# Substitutions in an antibody Fv against cytochrome b-c1 complex subunit 7

The target, cytochrome b-c1 complex subunit 7: MAYLIPRILSQRSETAARQLFKMNGYNRYGFYHDDLIGGYNNTINPTVAEAYRRLLIDKPEEHDQRVYRALRASQLKIRKEILPEDQWTTYEEDMTKGRYLQPYLRQIEEEEREKARFAVEE

The starting Fv: VH: EVQLVESGGGLVQPGGSLRLSCAASGFTFDYYGMTWVRQAPGKGLEWVSYIRLSGSTTYYADSVKGRFTISRDNSKNTLYLQMNSLRAEDTAVYYCARPLFPGGPSGLDVWGQGTLVTVSS VL: DIQMTQSPSSLSASVGDRVTITCQASQDIRYSLNWYQQKPGKAPKLLIYDANLLHTGVPSRFSGSGSGTDFTFTISSLQPEDIATYYCQQDYSPPYTFGQGTKVEIK

The predicted pose of the binder on its target:
Amino acid sequence: MAYLIPRILSQRSETAARQLFKMNGYNRYGFYHDDLIGGYNNTINPTVAEAYRRLLIDKPEEHDQRVYRALRASQLKIRKEILPEDQWTTYEEDMTKGRYLQPYLRQIEEEEREKARFAVEE
Amino acid sequence: EVQLVESGGGLVQPGGSLRLSCAASGFTFDYYGMTWVRQAPGKGLEWVSYIRLSGSTTYYADSVKGRFTISRDNSKNTLYLQMNSLRAEDTAVYYCARPLFPGGPSGLDVWGQGTLVTVSS
Amino acid sequence: DIQMTQSPSSLSASVGDRVTITCQASQDIRYSLNWYQQKPGKAPKLLIYDANLLHTGVPSRFSGSGSGTDFTFTISSLQPEDIATYYCQQDYSPPYTFGQGTKVEIK
Repeated sequence: MAYLIPRILSQRSETAARQLFKMNGYNRYGFYHDDLIGGYNNTINPTVAEAYRRLLIDKPEEHDQRVYRALRASQLKIRKEILPEDQWTTYEEDMTKGRYLQPYLRQIEEEEREKARFAVEE
Repeated sequence: EVQLVESGGGLVQPGGSLRLSCAASGFTFDYYGMTWVRQAPGKGLEWVSYIRLSGSTTYYADSVKGRFTISRDNSKNTLYLQMNSLRAEDTAVYYCARPLFPGGPSGLDVWGQGTLVTVSS
Repeated sequence: DIQMTQSPSSLSASVGDRVTITCQASQDIRYSLNWYQQKPGKAPKLLIYDANLLHTGVPSRFSGSGSGTDFTFTISSLQPEDIATYYCQQDYSPPYTFGQGTKVEIK
């Protein structure tokens, strides 16, 4: 099966990925990885802003859940606190749920490459 | 519409067992941990149990620990409570509830209507 | 386990009165406190989370304050539809205990 070969190779990188997750510390605020792409307040990046706009249209529940996570995290940061440990995002949850923005970012990046190719060719 | 519907309540003798179900609809079930709360007739709310979104971690009130088992089937959008060694003091309306925040047990913003469990000889 | 003690157990007030309910935790729970309203025969309804944040759709006459061990829930101007039992709940450490409830009635 195709997964057996990538799975064997990814086991070595799995250890590194878990260590990076632990070092980043965003999970202590209940964040997923993609919650921090551009941040809630980083609407200056038009690619990220468009990705969230598409997310809202396609999956309004997931968009709203990100808004709730950001609201809670901002309160924790104001109070200089983290969540109780039993509420921290786990690595497994982040890897299964925390990459929700990636499909939209890939769509937009491909569209931008296509525009750039058209502009150069003409 | 976001909705939780409990079922499986009824009359059971002390020492008996009962399995409660909570059917979820209108939201992405496996993004949320889930909670059971009970209320004895004329009494206050009592937190019973919590399960994380993946089912990997569970917590119980001391009064039910070792007798009750919370579980979930994310493919069926269903939460369960297996109740064994039932006692008269377990008589209550049992609610399932969804927390407001996906990663935590609190801010219970969606509740079912409850299912009555009566433990009586 | 964290014990949550509400005060008073019941109260009567007139329409328009300011109503205050307190909740005391047996240990520091920071801001990890929720307030619920339960009308007879109904499931509870979330009013306030994180001690002082108003849940969507809840009227602004409801408010919460406090941190640590001492928390206050206030109805600024009691309305007839506010007849209910109110519960606090801590979500800092399992078991996530509720207070015993405060029954609010109209005189």

The site combines a helical stretch of the target, from Glu61 to Arg79, with the loops and short helices that follow, out to Lys97. The heavy chain covers both ends, including Tyr68, Arg72 and Glu93, while the light chain takes the middle, from Arg72 to Gln87.

H: and L: mark the binder's heavy and light chains, each numbered sequentially, and unprefixed residues belong to the target. All structures and binding outcomes here come from computation, not measurement.

## Candidate 1: H:Leu53→Tyr

In the computational screen, H:Leu53→Tyr is predicted to weaken binding sharply. The CDR-H2 leucine rests against target Glu93, whereas the tyrosine variant cannot be placed reliably. The ring may be too bulky for this spot. The starting design remains the current lead.

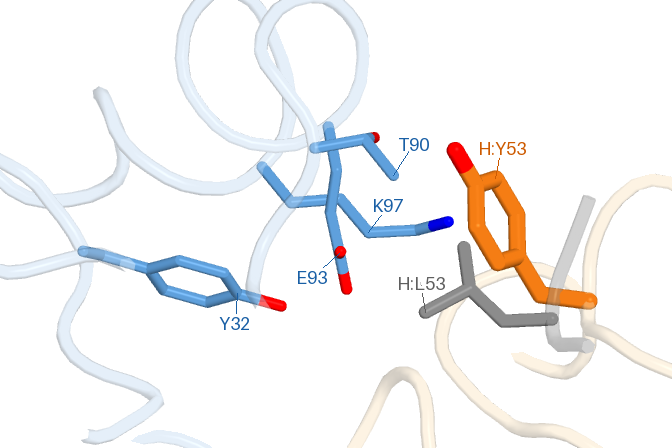
H:Leu53→Tyr, with the old side chain in gray, the new one in orange and target Tyr32, Thr90, Glu93 and Lys97 in blue. Dashes in these pictures mark polar contacts in a single prediction; only those that persist from model to model count as bonds in the text.

## Candidate 2: H:Phe101→Tyr

With H:Phe101→Tyr, the modelled complex seems about as tightly bound. Either ring at this CDR-H3 position lies against target Tyr68 and Arg72, and the added hydroxyl finds no partner. The phenylalanine stays.

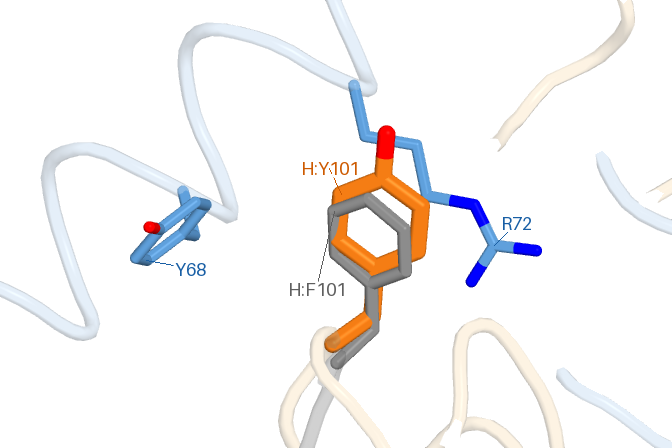
H:Phe101→Tyr beside target Tyr68 and Arg72.

## Candidate 3: H:Thr28→Val

Once H:Thr28→Val is made, the Fv is expected to bind much as before. In CDR-H1, valine keeps the backbone hydrogen bond to target Glu61 but trades the hydroxyl's bond for packing. Extra packing elsewhere, on target Tyr32 and Lys97, brings no evident benefit, and the threonine stays.

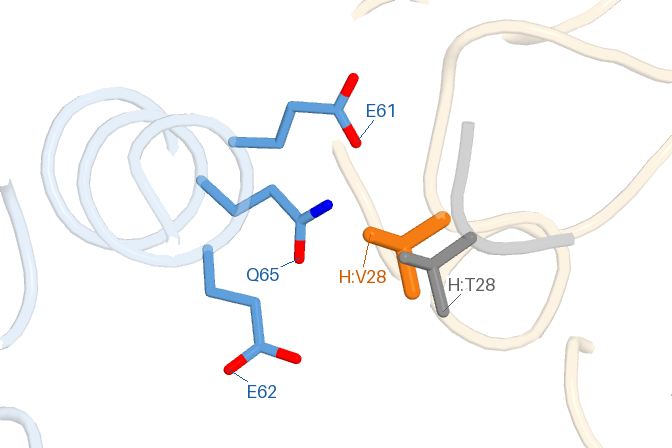
H:Thr28→Val near target Glu61, Glu62 and Gln65.

## Candidate 4: H:Arg52→Ile

H:Arg52→Ile is predicted to weaken binding greatly. This CDR-H2 arginine forms a salt bridge with target Glu93 and hydrogen-bonds to the backbone of Asp86 and Trp88. Isoleucine's side chain can do neither, which probably explains why the variant has no dependable binding geometry. It is dropped.

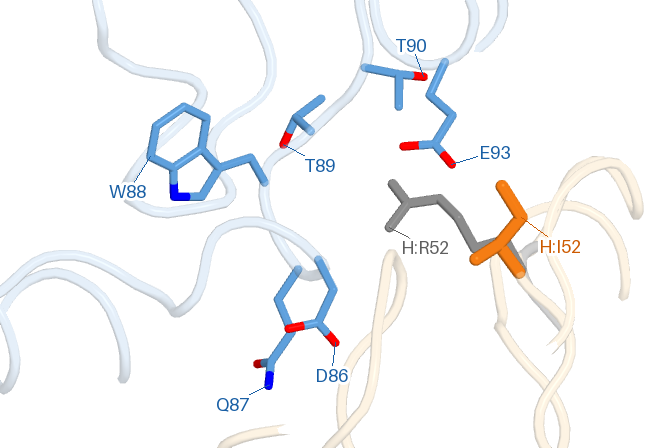
H:Arg52→Ile laid onto the earlier design's pose, with target Asp86, Trp88 and Glu93.

## Candidate 5: L:Tyr31→Leu

With L:Tyr31→Leu, the predicted complex seems more loosely bound. Both residues contact target Arg79 from CDR-L1, so no lost contact explains the result. A flat ring may suit arginine's planar end better than a branched chain does. The tyrosine stays.

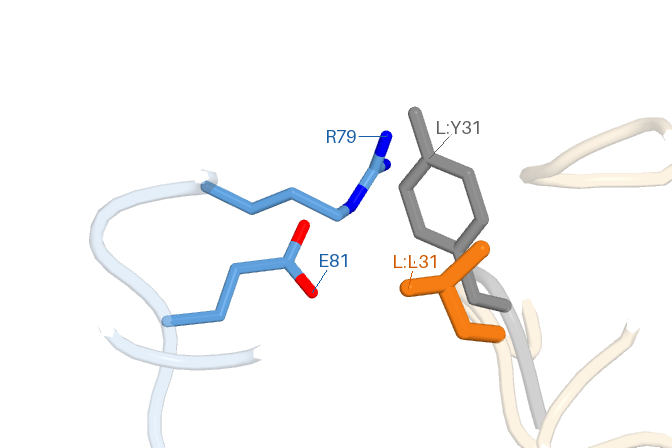
L:Tyr31→Leu beside target Arg79 and Glu81.

## Candidate 6: L:Leu53→Tyr

Once L:Leu53→Tyr is in place, the Fv is predicted to bind more tightly. The CDR-L2 leucine reaches only target Gln75, while tyrosine spans Gln75 and Arg79.

Elsewhere, H:Tyr31 loses its hydrogen bond to target Glu62, and the heavy chain gains the same packing that brought no benefit in candidate 3. The ring's longer reach is therefore the likelier cause. This becomes the current lead.

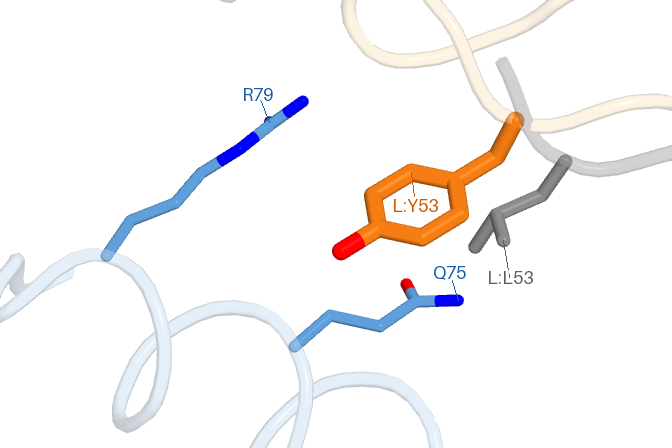
L:Leu53→Tyr with target Gln75 and Arg79.

## Candidate 7: H:Phe101→Tyr + L:Tyr49→Ile

The screen predicts that H:Phe101→Tyr + L:Tyr49→Ile weakens binding. H:Tyr101 still sits against target Tyr68 and Arg72. Framework residue L:Tyr49, however, hydrogen-bonds to target Gln75 in the current lead, and isoleucine makes no lasting contact. Since the heavy-chain substitution was neutral in candidate 2, suspicion falls on the isoleucine. Neither is kept.

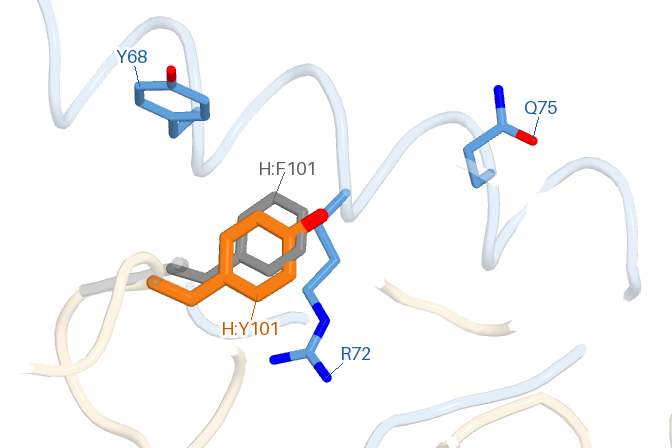
H:Phe101→Tyr with target Tyr68, Arg72 and Gln75.

## Candidate 8: L:Asp50→Gln

With L:Asp50→Gln, the modelled complex seems more tightly bound. This CDR-L2 position exchanges a salt bridge with target Arg72 for a hydrogen bond and packing, and retains its backbone bond to Arg79. H:Ser106 also loses a hydrogen bond to Arg72.

Giving up a salt bridge can pay, plausibly because a neutral amide costs less to pull out of water than a carboxylate. The glutamine joins the current lead.

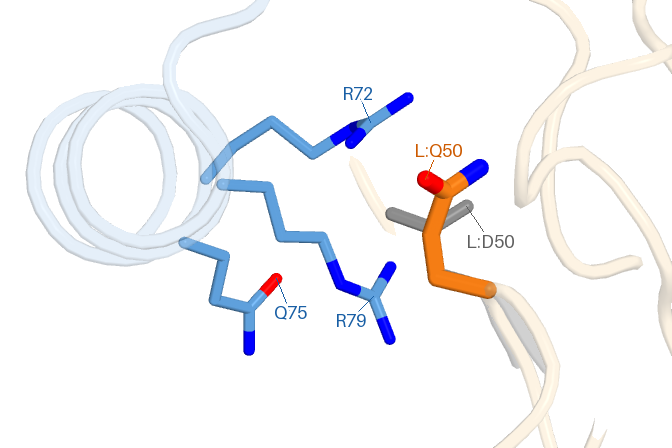
L:Asp50→Gln among target Arg72, Gln75 and Arg79.

## Candidate 9: H:Ser54→Leu + H:Pro105→Ser

Once H:Ser54→Leu + H:Pro105→Ser is introduced, the Fv is expected to bind more tightly. In CDR-H2, a serine with no stable contact gives way to a leucine lying against target Glu92 and Glu93, whose methylene groups offer some nonpolar surface. In CDR-H3, serine replaces proline's packing against target Gln87 with a hydrogen bond.

The light chain adjusts too: L:Arg30 gains a salt bridge to target Glu81, L:Tyr49 and L:Pro94 add packing, and L:Gln50 lets go of target Arg72. The credit cannot be divided between the substitutions, and both enter the current lead.

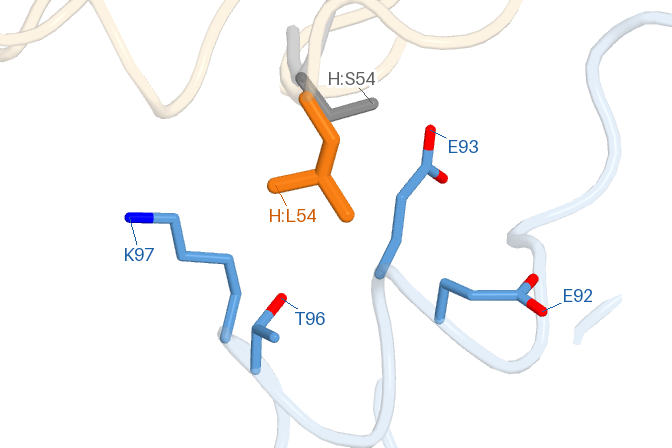
H:Ser54→Leu near target Glu92, Glu93, Thr96 and Lys97.

## Candidate 10: L:Asn52→Asp

L:Asn52→Asp is predicted to leave binding essentially unchanged. A hydrogen bond from CDR-L2 to target Arg79 becomes a salt bridge, but the cost of desolvating the new charge may cancel the attraction. The asparagine stays.

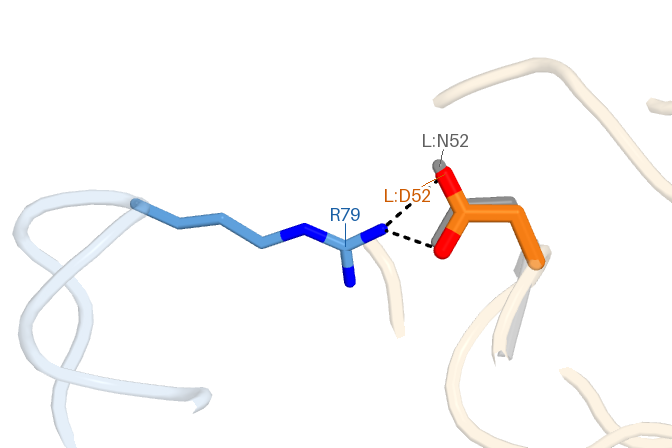
L:Asn52→Asp beside target Arg79.

## Candidate 11: H:Phe27→Leu

With H:Phe27→Leu, the computed complex seems about as tightly bound. Both side chains only graze target Glu61 from CDR-H1, so little appears to be at stake. H:Leu54 picks up a contact with target Thr96, but the current lead stands.

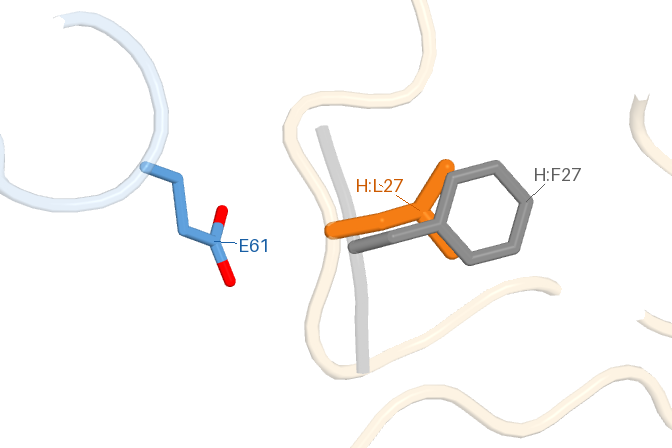
H:Phe27→Leu near target Glu61.

## Candidate 12: H:Phe27→Leu + L:Asn52→Asp

Once H:Phe27→Leu + L:Asn52→Asp is made, the Fv is predicted to bind much as before. The salt bridge to target Arg79 and the Thr96 contact both reappear, while H:Leu27 has no persistent contact. Two neutral substitutions remain neutral together, and neither is carried forward.

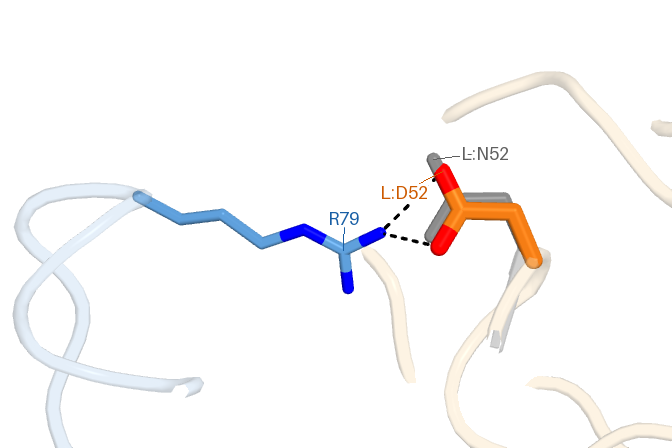
L:Asn52→Asp in the paired variant, with target Arg79.

## Candidate 13: H:Pro102→Ser + L:Tyr31→His

In the screen, H:Pro102→Ser + L:Tyr31→His is predicted to leave binding about the same. The CDR-H3 serine keeps proline's packing against target Gln65, and adds a hydrogen bond to Arg69 and a backbone one to Arg72. Histidine preserves tyrosine's contacts with target Arg79 and Glu81 and hydrogen-bonds to the latter.

Other light-chain hydrogen bonds appear, but L:Arg30 loses its salt bridge to target Glu81. The new bonds may largely replace ones to water, or the substitutions may offset each other. Neither is kept.

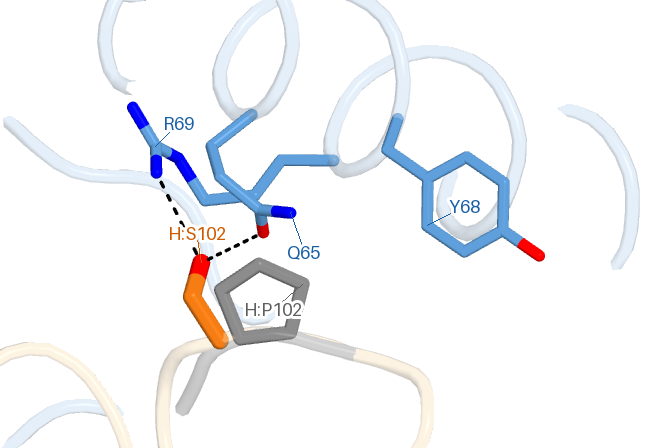
H:Pro102→Ser with target Gln65, Tyr68 and Arg69.

## Candidate 14: H:Leu53→Phe + H:Tyr59→His

With H:Leu53→Phe + H:Tyr59→His, the modelled complex seems far more loosely bound. Phenylalanine retains leucine's contacts with target Glu93 and Lys97, but neighbouring H:Leu54 loses Glu92. Further along CDR-H2, histidine hardly reaches target Asp86, where tyrosine packed.

Crowding by the new phenyl ring would echo candidate 1, though either substitution could be responsible. Both are dropped.

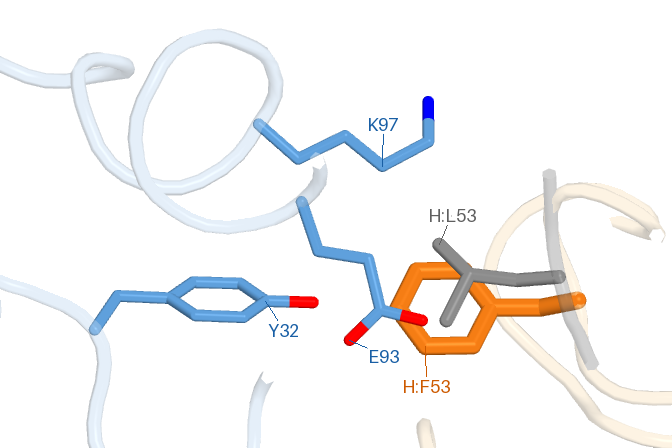
H:Leu53→Phe among target Tyr32, Glu93 and Lys97.

## Candidate 15: L:Tyr53→Leu

Once L:Tyr53→Leu restores the starting residue, the Fv is expected to bind far more loosely. Leucine touches target Gln75 but misses Arg79, and L:Tyr49 loses both its hydrogen bond and its packing with Gln75. This agrees with candidate 6 and suggests that the ring also steadies its neighbour. The tyrosine stays.

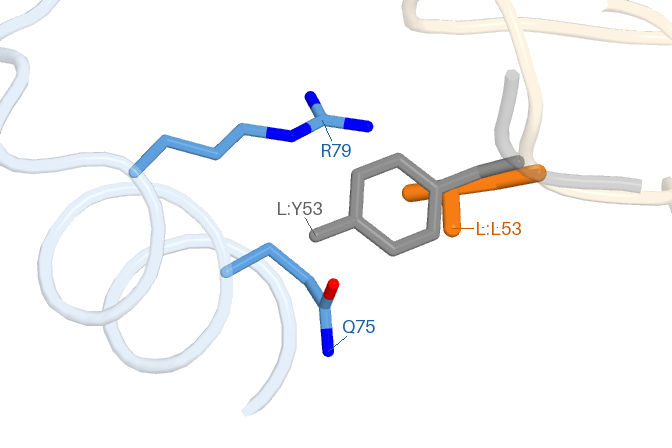
L:Tyr53→Leu with target Gln75 and Arg79.

## Candidate 16: H:Gly103→Leu

H:Gly103→Leu is predicted to weaken binding. The glycine only brushes target Arg72 and Gln87, while leucine packs against target Gly30 and Thr89. Those added contacts do not explain the loss, so perhaps CDR-H3 needs glycine's small size or backbone freedom. The current lead is unchanged.

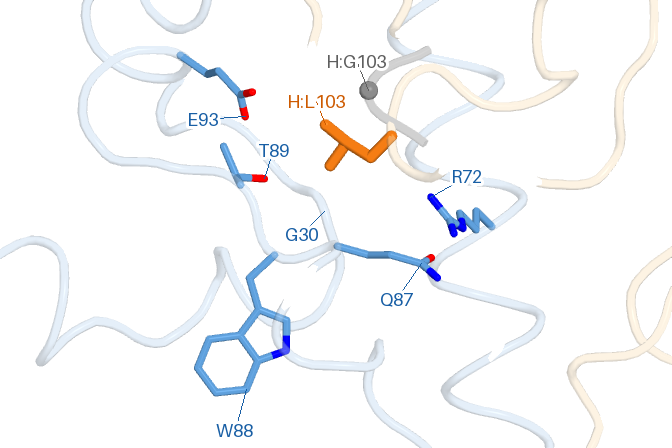
H:Gly103→Leu near target Gly30, Arg72, Gln87 and Thr89.

## The best design: L:Leu53→Tyr + L:Asp50→Gln + H:Ser54→Leu + H:Pro105→Ser

Candidate 9 is the best overall: VH: EVQLVESGGGLVQPGGSLRLSCAASGFTFDYYGMTWVRQAPGKGLEWVSYIRLLGSTTYYADSVKGRFTISRDNSKNTLYLQMNSLRAEDTAVYYCARPLFPGGSSGLDVWGQGTLVTVSS VL: DIQMTQSPSSLSASVGDRVTITCQASQDIRYSLNWYQQKPGKAPKLLIYQANYLHTGVPSRFSGSGSGTDFTFTISSLQPEDIATYYCQQDYSPPYTFGQGTKVEIK

Its interface is modelled with confidence, and it is predicted to bind far more tightly than the starting Fv.

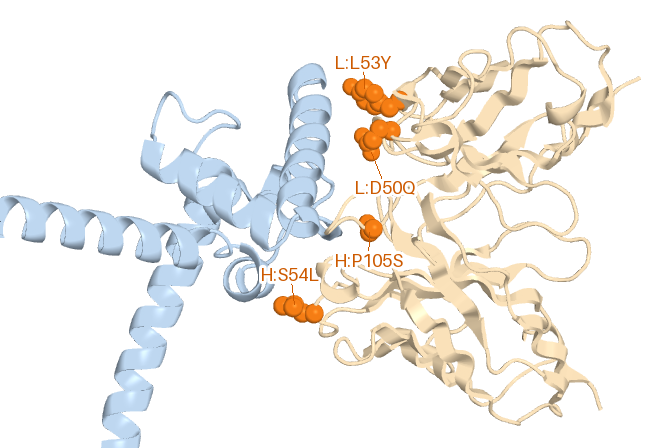
The whole final complex, with the target in pale blue, the binder in pale orange and the side chains that differ from the start as orange spheres.

## What this target wants

Around target Asp86 to Glu93, the predictions favor an arginine at H:52 for charge pairing and backbone hydrogen bonds, with a leucine at H:53 beside it. They also favor leucine at H:54 together with a small hydrogen-bonding serine at H:105, although these were only tested as a pair.

Along target Arg72 to Arg79, they favor rings: L:Tyr53 spanning Gln75 and Arg79, L:Tyr31 on Arg79, probably L:Tyr49 on Gln75, and either phenylalanine or tyrosine at H:101 on Tyr68 and Arg72. Neutral glutamine is preferred to aspartate at L:50, despite the nearby arginines. Near target Glu61, H:27 and H:28 tolerate the conservative substitutions tried.

The predictions argue against replacing H:Arg52 or those light-chain tyrosines with aliphatic residues, putting a ring at H:53, or adding bulk at H:Gly103. An extra salt bridge or hydrogen bond alone is no guarantee of tighter predicted binding on this polar surface.